# Mutating a nanobody against a DUF5615 protein

The surface this nanobody covers is made of helical stretches and an adjoining loop, where charged side chains lie among aliphatic and aromatic ones. It belongs to a DUF5615 domain-containing protein from Leptonema illini.

Target sequence: MKLLLDSCIGRSAVHYLRSKGLEVVWAVEWGRDPGDKEMLRYAFENDAVLVTLDKDFGELAIVYGVLHAGIIRLTGIKSSEQGPFCKRILEKHPVDLKNRAIITASPDRIRIRLPED

Starting nanobody: QVQLVESGGGLVQAGGSLRLSCAASGISSIYTVMAWYRQDPGKQRALVARILANGRTKYDDSVKGRFTISRDNAKNTVHLQMNSLKPEDTAVYYCNAFDALNNKEYWGQGTQVTVSS

Structure prediction before any mutation:
Amino acid sequence: MKLLLDSCIGRSAVHYLRSKGLEVVWAVEWGRDPGDKEMLRYAFENDAVLVTLDKDFGELAIVYGVLHAGIIRLTGIKSSEQGPFCKRILEKHPVDLKNRAIITASPDRIRIRLPED
Amino acid sequence: QVQLVESGGGLVQAGGSLRLSCAASGISSIYTVMAWYRQDPGKQRALVARILANGRTKYDDSVKGRFTISRDNAKNTVHLQMNSLKPEDTAVYYCNAFDALNNKEYWGQGTQVTVSS
Repeated sequence: MKLLLDSCIGRSAVHYLRSKGLEVVWAVEWGRDPGDKEMLRYAFENDAVLVTLDKDFGELAIVYGVLHAGIIRLTGIKSSEQGPFCKRILEKHPVDLKNRAIITASPDRIRIRLPED
Repeated sequence: QVQLVESGGGLVQAGGSLRLSCAASGISSIYTVMAWYRQDPGKQRALVARILANGRTKYDDSVKGRFTISRDNAKNTVHLQMNSLKPEDTAVYYCNAFDALNNKEYWGQGTQVTVSS
């Protein structure tokens, strides 16, 4: 499973996820701000689950059907916990993400939305 | 610059079929909602059908079961298959594209559909 982590996801999360054998592309390593268009295009074209703090990607997918390969939005999760939290989501919800779910996660709850919803 | 080029309109007898096509350029299918509208003389354009990038559709009640909207994201085209045509389907049909990322709407030039008794 390939992950695309947006620029707001911390370096500790990237290191943690890579240490667990996951394929991680981190937008900071592109050397420039790619913008939403490039992030969405890359995620869809490469079947990469997009990991973000920004609610806008999920809203675009739900309201307007924008194409993606699954979205994990982390909210209220400190940078040191972003990696472990993301890994738990990947372990518990791999079928939902393969079905292009939008998963919003906070310390207290996980919400899963499918394209049909 | 975004361009929408419609084709497939014309004159057809009641009960017949037409297939409208719209080719989009200058805009990405990943984040674009495509639609067909109709306009009667002296009236505002009315939604006939729309299709999200992910394939989710919506139809006006008067055309459900007779018309089918479809899209080919690789070719950036949208189609309206119009079956069991009635004289009241006579109108100018417009292709519409909505760029969900930039919140911008685009229109084609329109194509005349005329259904004779």

All structures and binding outcomes here were computed, not measured. Residues are numbered sequentially along each chain, without an antibody numbering scheme.

The target's site includes D36, K37, L40, R41 and F44 in one helical stretch, L60, I62 and Y64 in another, and G65, V66 and L67 in the loop. The nanobody met it with its binding loops, CDR1, CDR2 and CDR3. A script chose the mutations, and each variant was built on the running best and compared with it.

## L52I

L52I, in CDR2, was predicted to bind far worse than the starting design. Leucine had rested against target Y64 and G65, whereas the isoleucine variant could not be placed reliably. Isoleucine is just as hydrophobic but branches closer to the backbone, so shape may matter here.

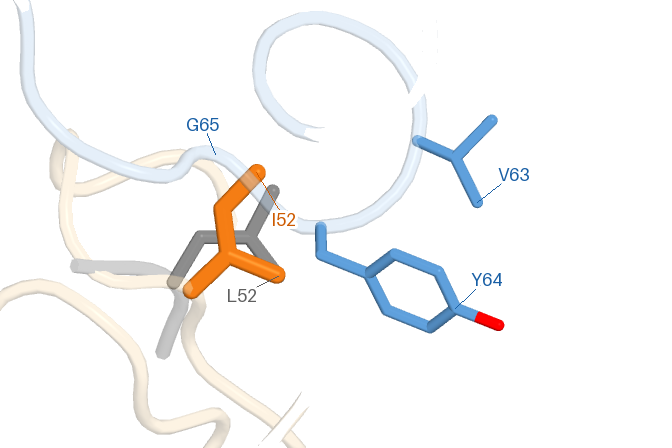
L52I beside target V63, Y64 and G65, with the old side chain in gray, the new one in orange and the target's residues in blue. Throughout, dashed lines are the polar contacts of just the one model drawn; only those that persist from model to model count as bonds in the text.

## L52S and L101Y

Computed binding fell sharply when L52S in CDR2 was paired with L101Y in CDR3. Binder L101 had nestled among target D36, K37, L40 and L60. Tyrosine may be too bulky there, while serine removes most of the nonpolar surface at 52. No dependable pose emerged to support either explanation.

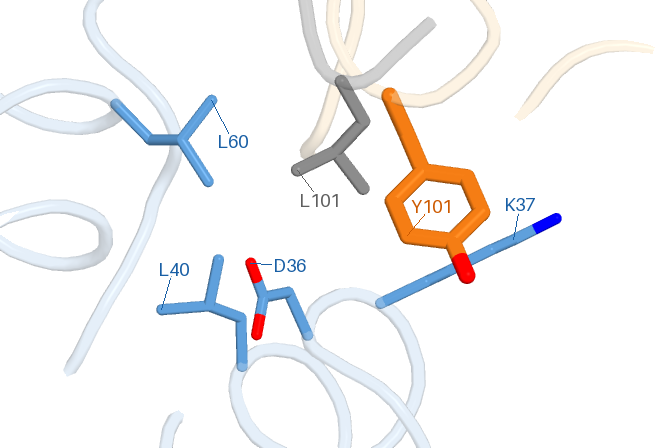
L101Y among target D36, K37, L40 and L60.

## I30L and N54T

The variant with I30L in CDR1 and N54T in CDR2 scored far below the starting design. Binder I30 and N54 had formed backbone hydrogen bonds with target L67 and G65, respectively. Altered side-chain branching could disturb that backbone alignment, but the variant's position was too uncertain to tell.

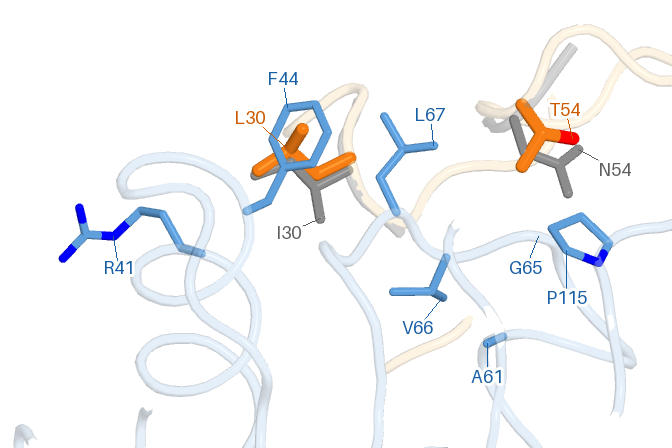
I30L and N54T with target residues including R41, F44, G65 and L67.

## Y31W

Y31W, in CDR1, was predicted to improve binding and became the running best. Tyrosine had touched target K37 and V66. Tryptophan kept those contacts and also reached L40 and R41. Its larger ring probably covered more of the nonpolar patch formed by leucine, valine and the hydrocarbon stems of lysine and arginine.

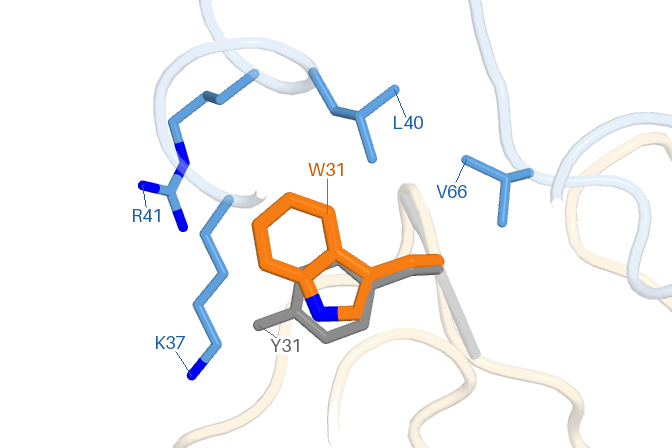
Y31W beside target K37, L40, R41 and V66.

## W31F

Changing the same position again, W31F was expected to reduce affinity greatly. Tryptophan had spanned the target from K37 to V66, but phenylalanine yielded no trustworthy arrangement. Aromatic character alone seemed insufficient, perhaps because the smaller ring lacks the reach. W31 stayed.

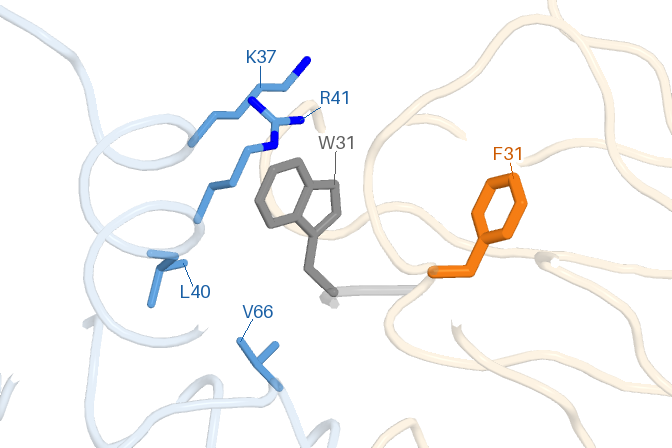
W31F laid onto the earlier design's pose, near target K37, L40, R41 and V66.

## A53S and A100D

Together, A53S in CDR2 and A100D in CDR3 were predicted to impair binding severely. The alanines had lain against target L67 and Y64, respectively, and their replacements' contacts could not be established. Both mutations bring polar groups to largely nonpolar contacts, where shedding water could be costly, especially for aspartate.

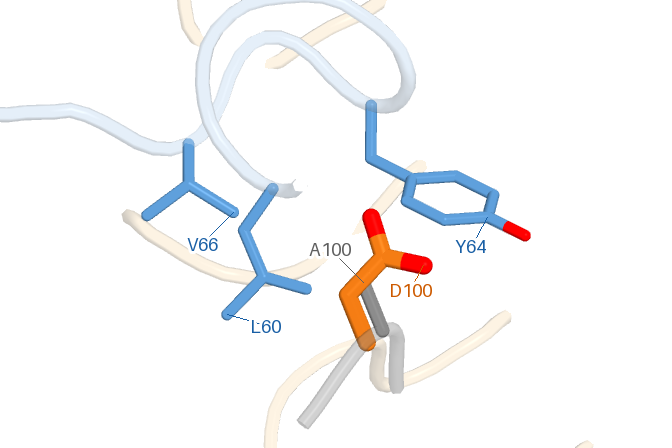
A100D overlaid on the earlier pose, with target L60, Y64 and V66.

## A53N and R56Y

The CDR2 pair A53N and R56Y scored far below the running best. Binder A53 had sat against target L67, while R56 only grazed I62 and the target's C-terminal tail. Asparagine may suit the leucine poorly, but the complex was not confidently modelled, and replacing the arginine could also have mattered.

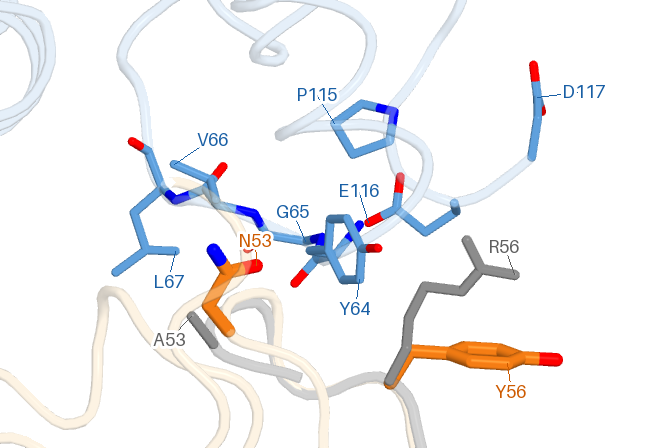
A53N and R56Y on the earlier pose, with target Y64 to L67 and P115 to D117.

## F98W

With F98W in CDR3, computed binding went down. Either ring leaned on target Y64, but in the variant, binder V33 lost its contact with Y64 and binder L101 lost target D36. Binder R56 gained a hydrogen bond to the backbone of target I62, evidently without compensating. The larger ring may have nudged its neighbours out of place, and F98 was kept.

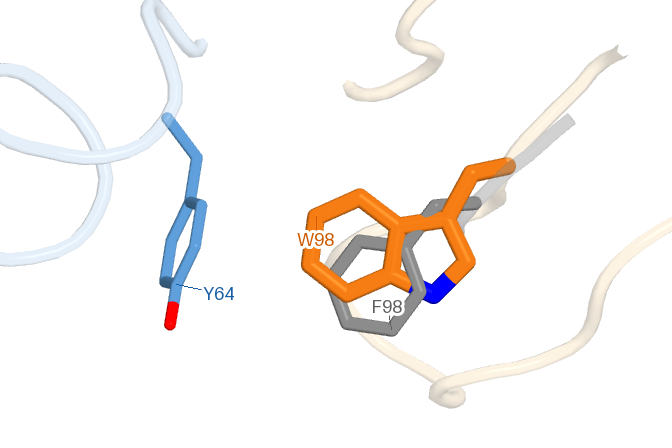
F98W next to target Y64.

## N54H and L101W

Combining N54H in CDR2 with L101W in CDR3 gave a variant predicted to bind far worse. Binder N54 had hugged target G65, and L101 had met D36, K37 and L40. Both replacements put rigid rings where smaller side chains had fitted. Crowding is plausible, although there was no reliable structure to check.

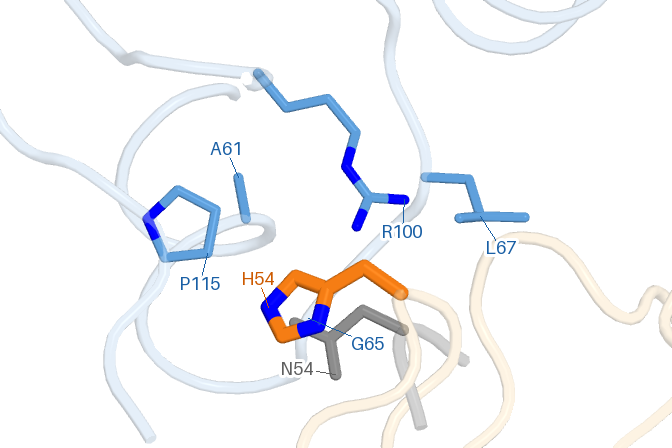
N54H with target A61, G65, L67, R100 and P115.

## L52R and R56V

L52R and R56V, both in CDR2, were expected to reduce affinity sharply. The first put a long, charged side chain where leucine had covered target Y64 and G65, and the second shortened a residue at the fringe of the interface. The first looks more disruptive, but the binding mode was unresolved and the effects were not separated.

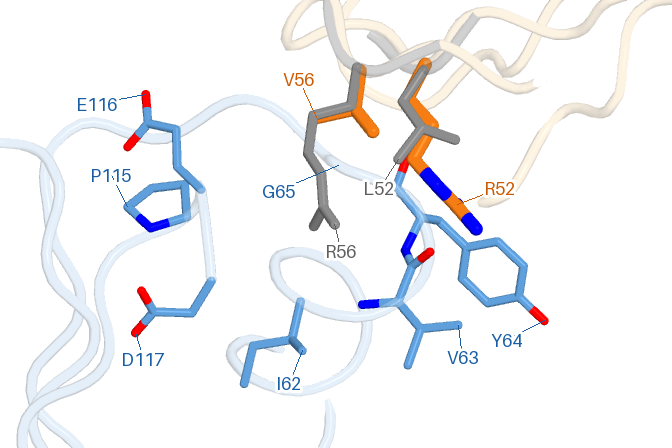
L52R and R56V superimposed on the earlier pose, with target I62 to G65 and P115 to D117.

## W31R and L52V

Computed binding dropped steeply with W31R in CDR1 and L52V in CDR2. No convincing placement was found, leaving only the old contacts as clues. Arginine would bring positive charge near target K37 and R41, and valine would have less reach than leucine toward Y64 and G65.

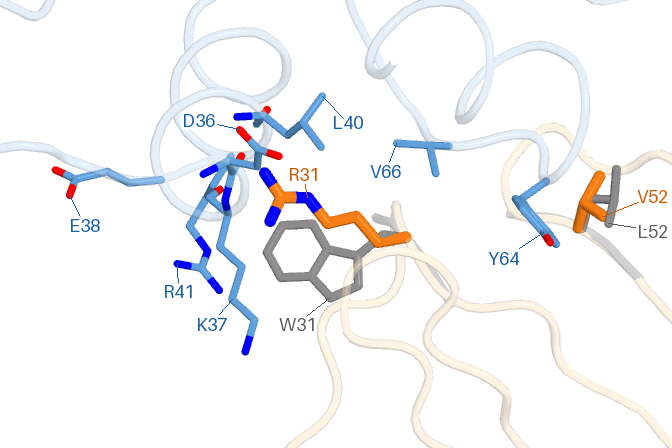
W31R and L52V on the earlier pose, with target residues including K37, R41, Y64 and V66.

## W31Y and L52N

The reversion W31Y, combined with L52N, scored far below the running best. Tyrosine again touched target K37 and V66 but gave up L40 and R41. Asparagine kept target Y64 but lost G65. Binder R56 gained its hydrogen bond to the backbone of target I62, yet the thinner packing in CDR1 and CDR2 probably outweighed it.

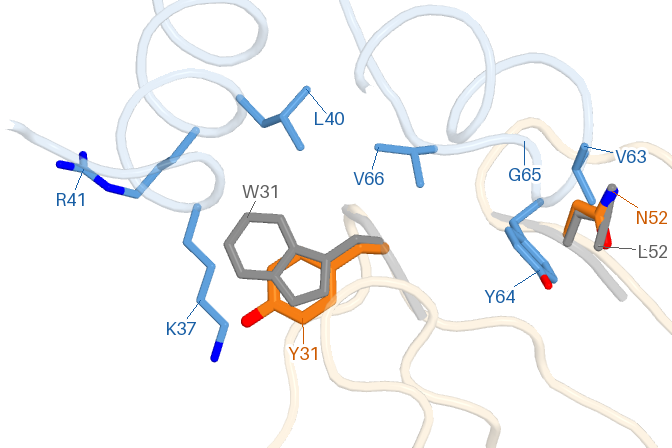
W31Y and L52N with target K37, L40, R41 and V63 to V66.

## A53G

A53G, in CDR2, left predicted binding about the same. Without alanine's methyl group against target L67, the residue only skimmed Y64, G65 and L67. The hydrogen bond from binder R56 to target I62 appeared here too and may have offset the loss. The running best still carried Y31W alone.

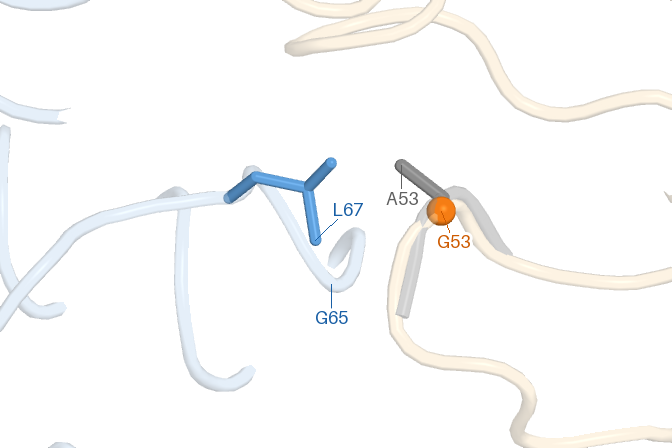
A53G near target G65 and L67.

## A53P

At the same position, A53P was expected to enhance affinity, and it joined Y31W in the running best. Where alanine had contacted only target L67, proline lay along G65, V66 and L67. Its ring adds nonpolar surface and restricts the backbone, which may have held CDR2 in a shape matching the target's loop.

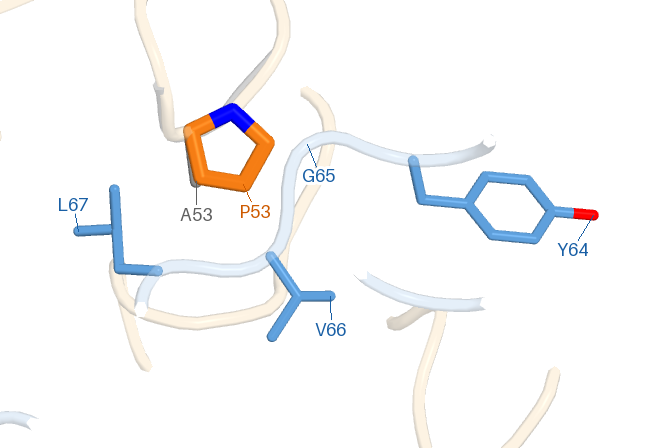
A53P alongside target Y64, G65, V66 and L67.

## I30V

I30V, in CDR1, was predicted to impair binding greatly and was not kept. Valine preserved the contacts with target F44 and L67, including the backbone hydrogen bond to L67, but no longer reached R41. Binder W31 regained its own contact with R41, which had lapsed in the running best. Isoleucine's extra carbon may complete the fit, although these modest contact changes hardly explain so large a drop.

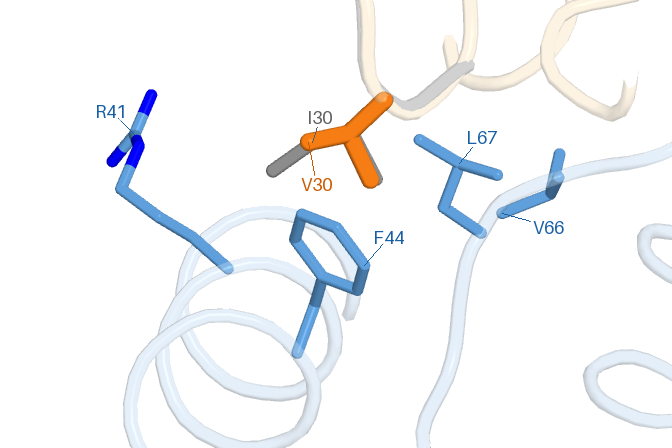
I30V with target R41, F44, V66 and L67.

## N102D and N103K

Computed binding went up with N102D and N103K in CDR3, and both were carried forward. Binder N102 had only brushed target K37, whereas D102 formed a salt bridge with it, as did the unchanged binder D99. Position 103 went from no persistent contact to a light touch on target L60 and Y64. Binder W31 and L101 also recovered contacts with target R41 and L60, respectively. Charge pairing around K37 is an attractive explanation, but neither mutation was tested alone.

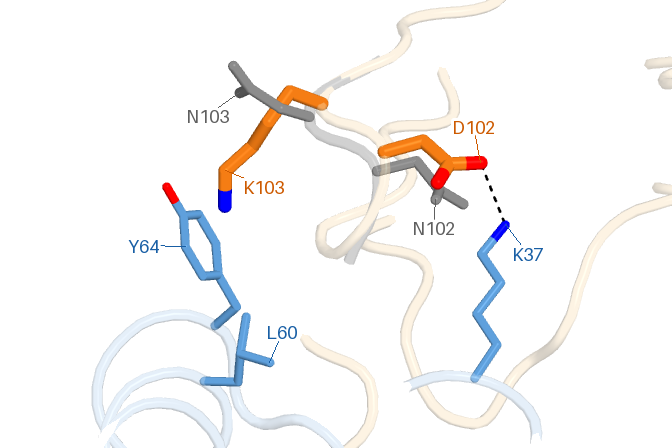
N102D and N103K near target K37, L60 and Y64.

## R56V and A100W

R56V in CDR2 with A100W in CDR3 was predicted to bind far worse than the running best. By now, binder R56 was hydrogen bonded to the backbone of target I62, a bond that valine's side chain cannot make. W100 contacted target Y64 as alanine had, but binder F98 lost its hold on that ring. The missing bond, displacement of F98, or both could account for the result.

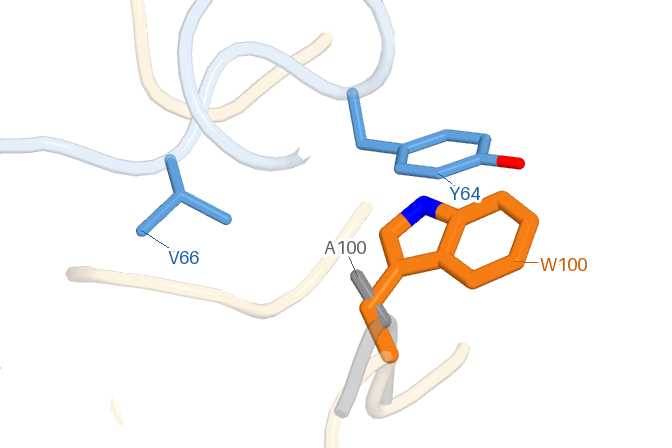
A100W beside target Y64 and V66.

## The resulting design

The best design overall carried Y31W, A53P, N102D and N103K. It was predicted to bind far better than the starting nanobody, and its interface was modelled with confidence.

Final nanobody: QVQLVESGGGLVQAGGSLRLSCAASGISSIWTVMAWYRQDPGKQRALVARILPNGRTKYDDSVKGRFTISRDNAKNTVHLQMNSLKPEDTAVYYCNAFDALDKKEYWGQGTQVTVSS

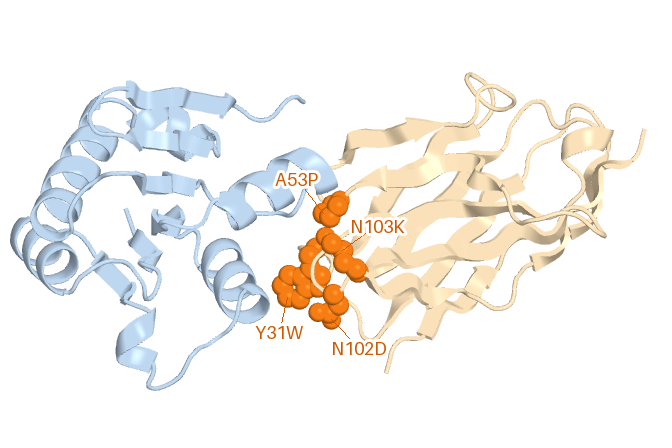
The whole final complex, with the target in pale blue, the binder in pale orange and the side chains that differ from the start as orange spheres.

## What this target wants from a binder

The predictions favor closely fitted nonpolar side chains. In CDR1, that means isoleucine at 30 against target R41, F44 and L67, and tryptophan at 31 spanning K37, L40, R41 and V66. In CDR2, they favor leucine at 52 against target Y64 and G65, and proline at 53 along the loop. Backbone hydrogen bonds from binder I30 and N54 fasten that loop, while binder R56 reaches the backbone of target I62.

Target Y64 is a hub, contacted by binder V33, L52, F98 and A100, and binder L101 lies between the helical stretches. Near target K37, the predictions favor acidic side chains at binder 99 and 102, with the caveat that D102 was only tested alongside K103.

The clearest things to avoid are a smaller side chain at binder 30 or 31, isoleucine at 52 and a larger ring at 98, since even these conservative mutations lowered computed binding. Polar residues at 52 or 53, charge or bulk at 100 and large aromatics at 101 also look unfavorable, though that evidence comes only from paired mutations.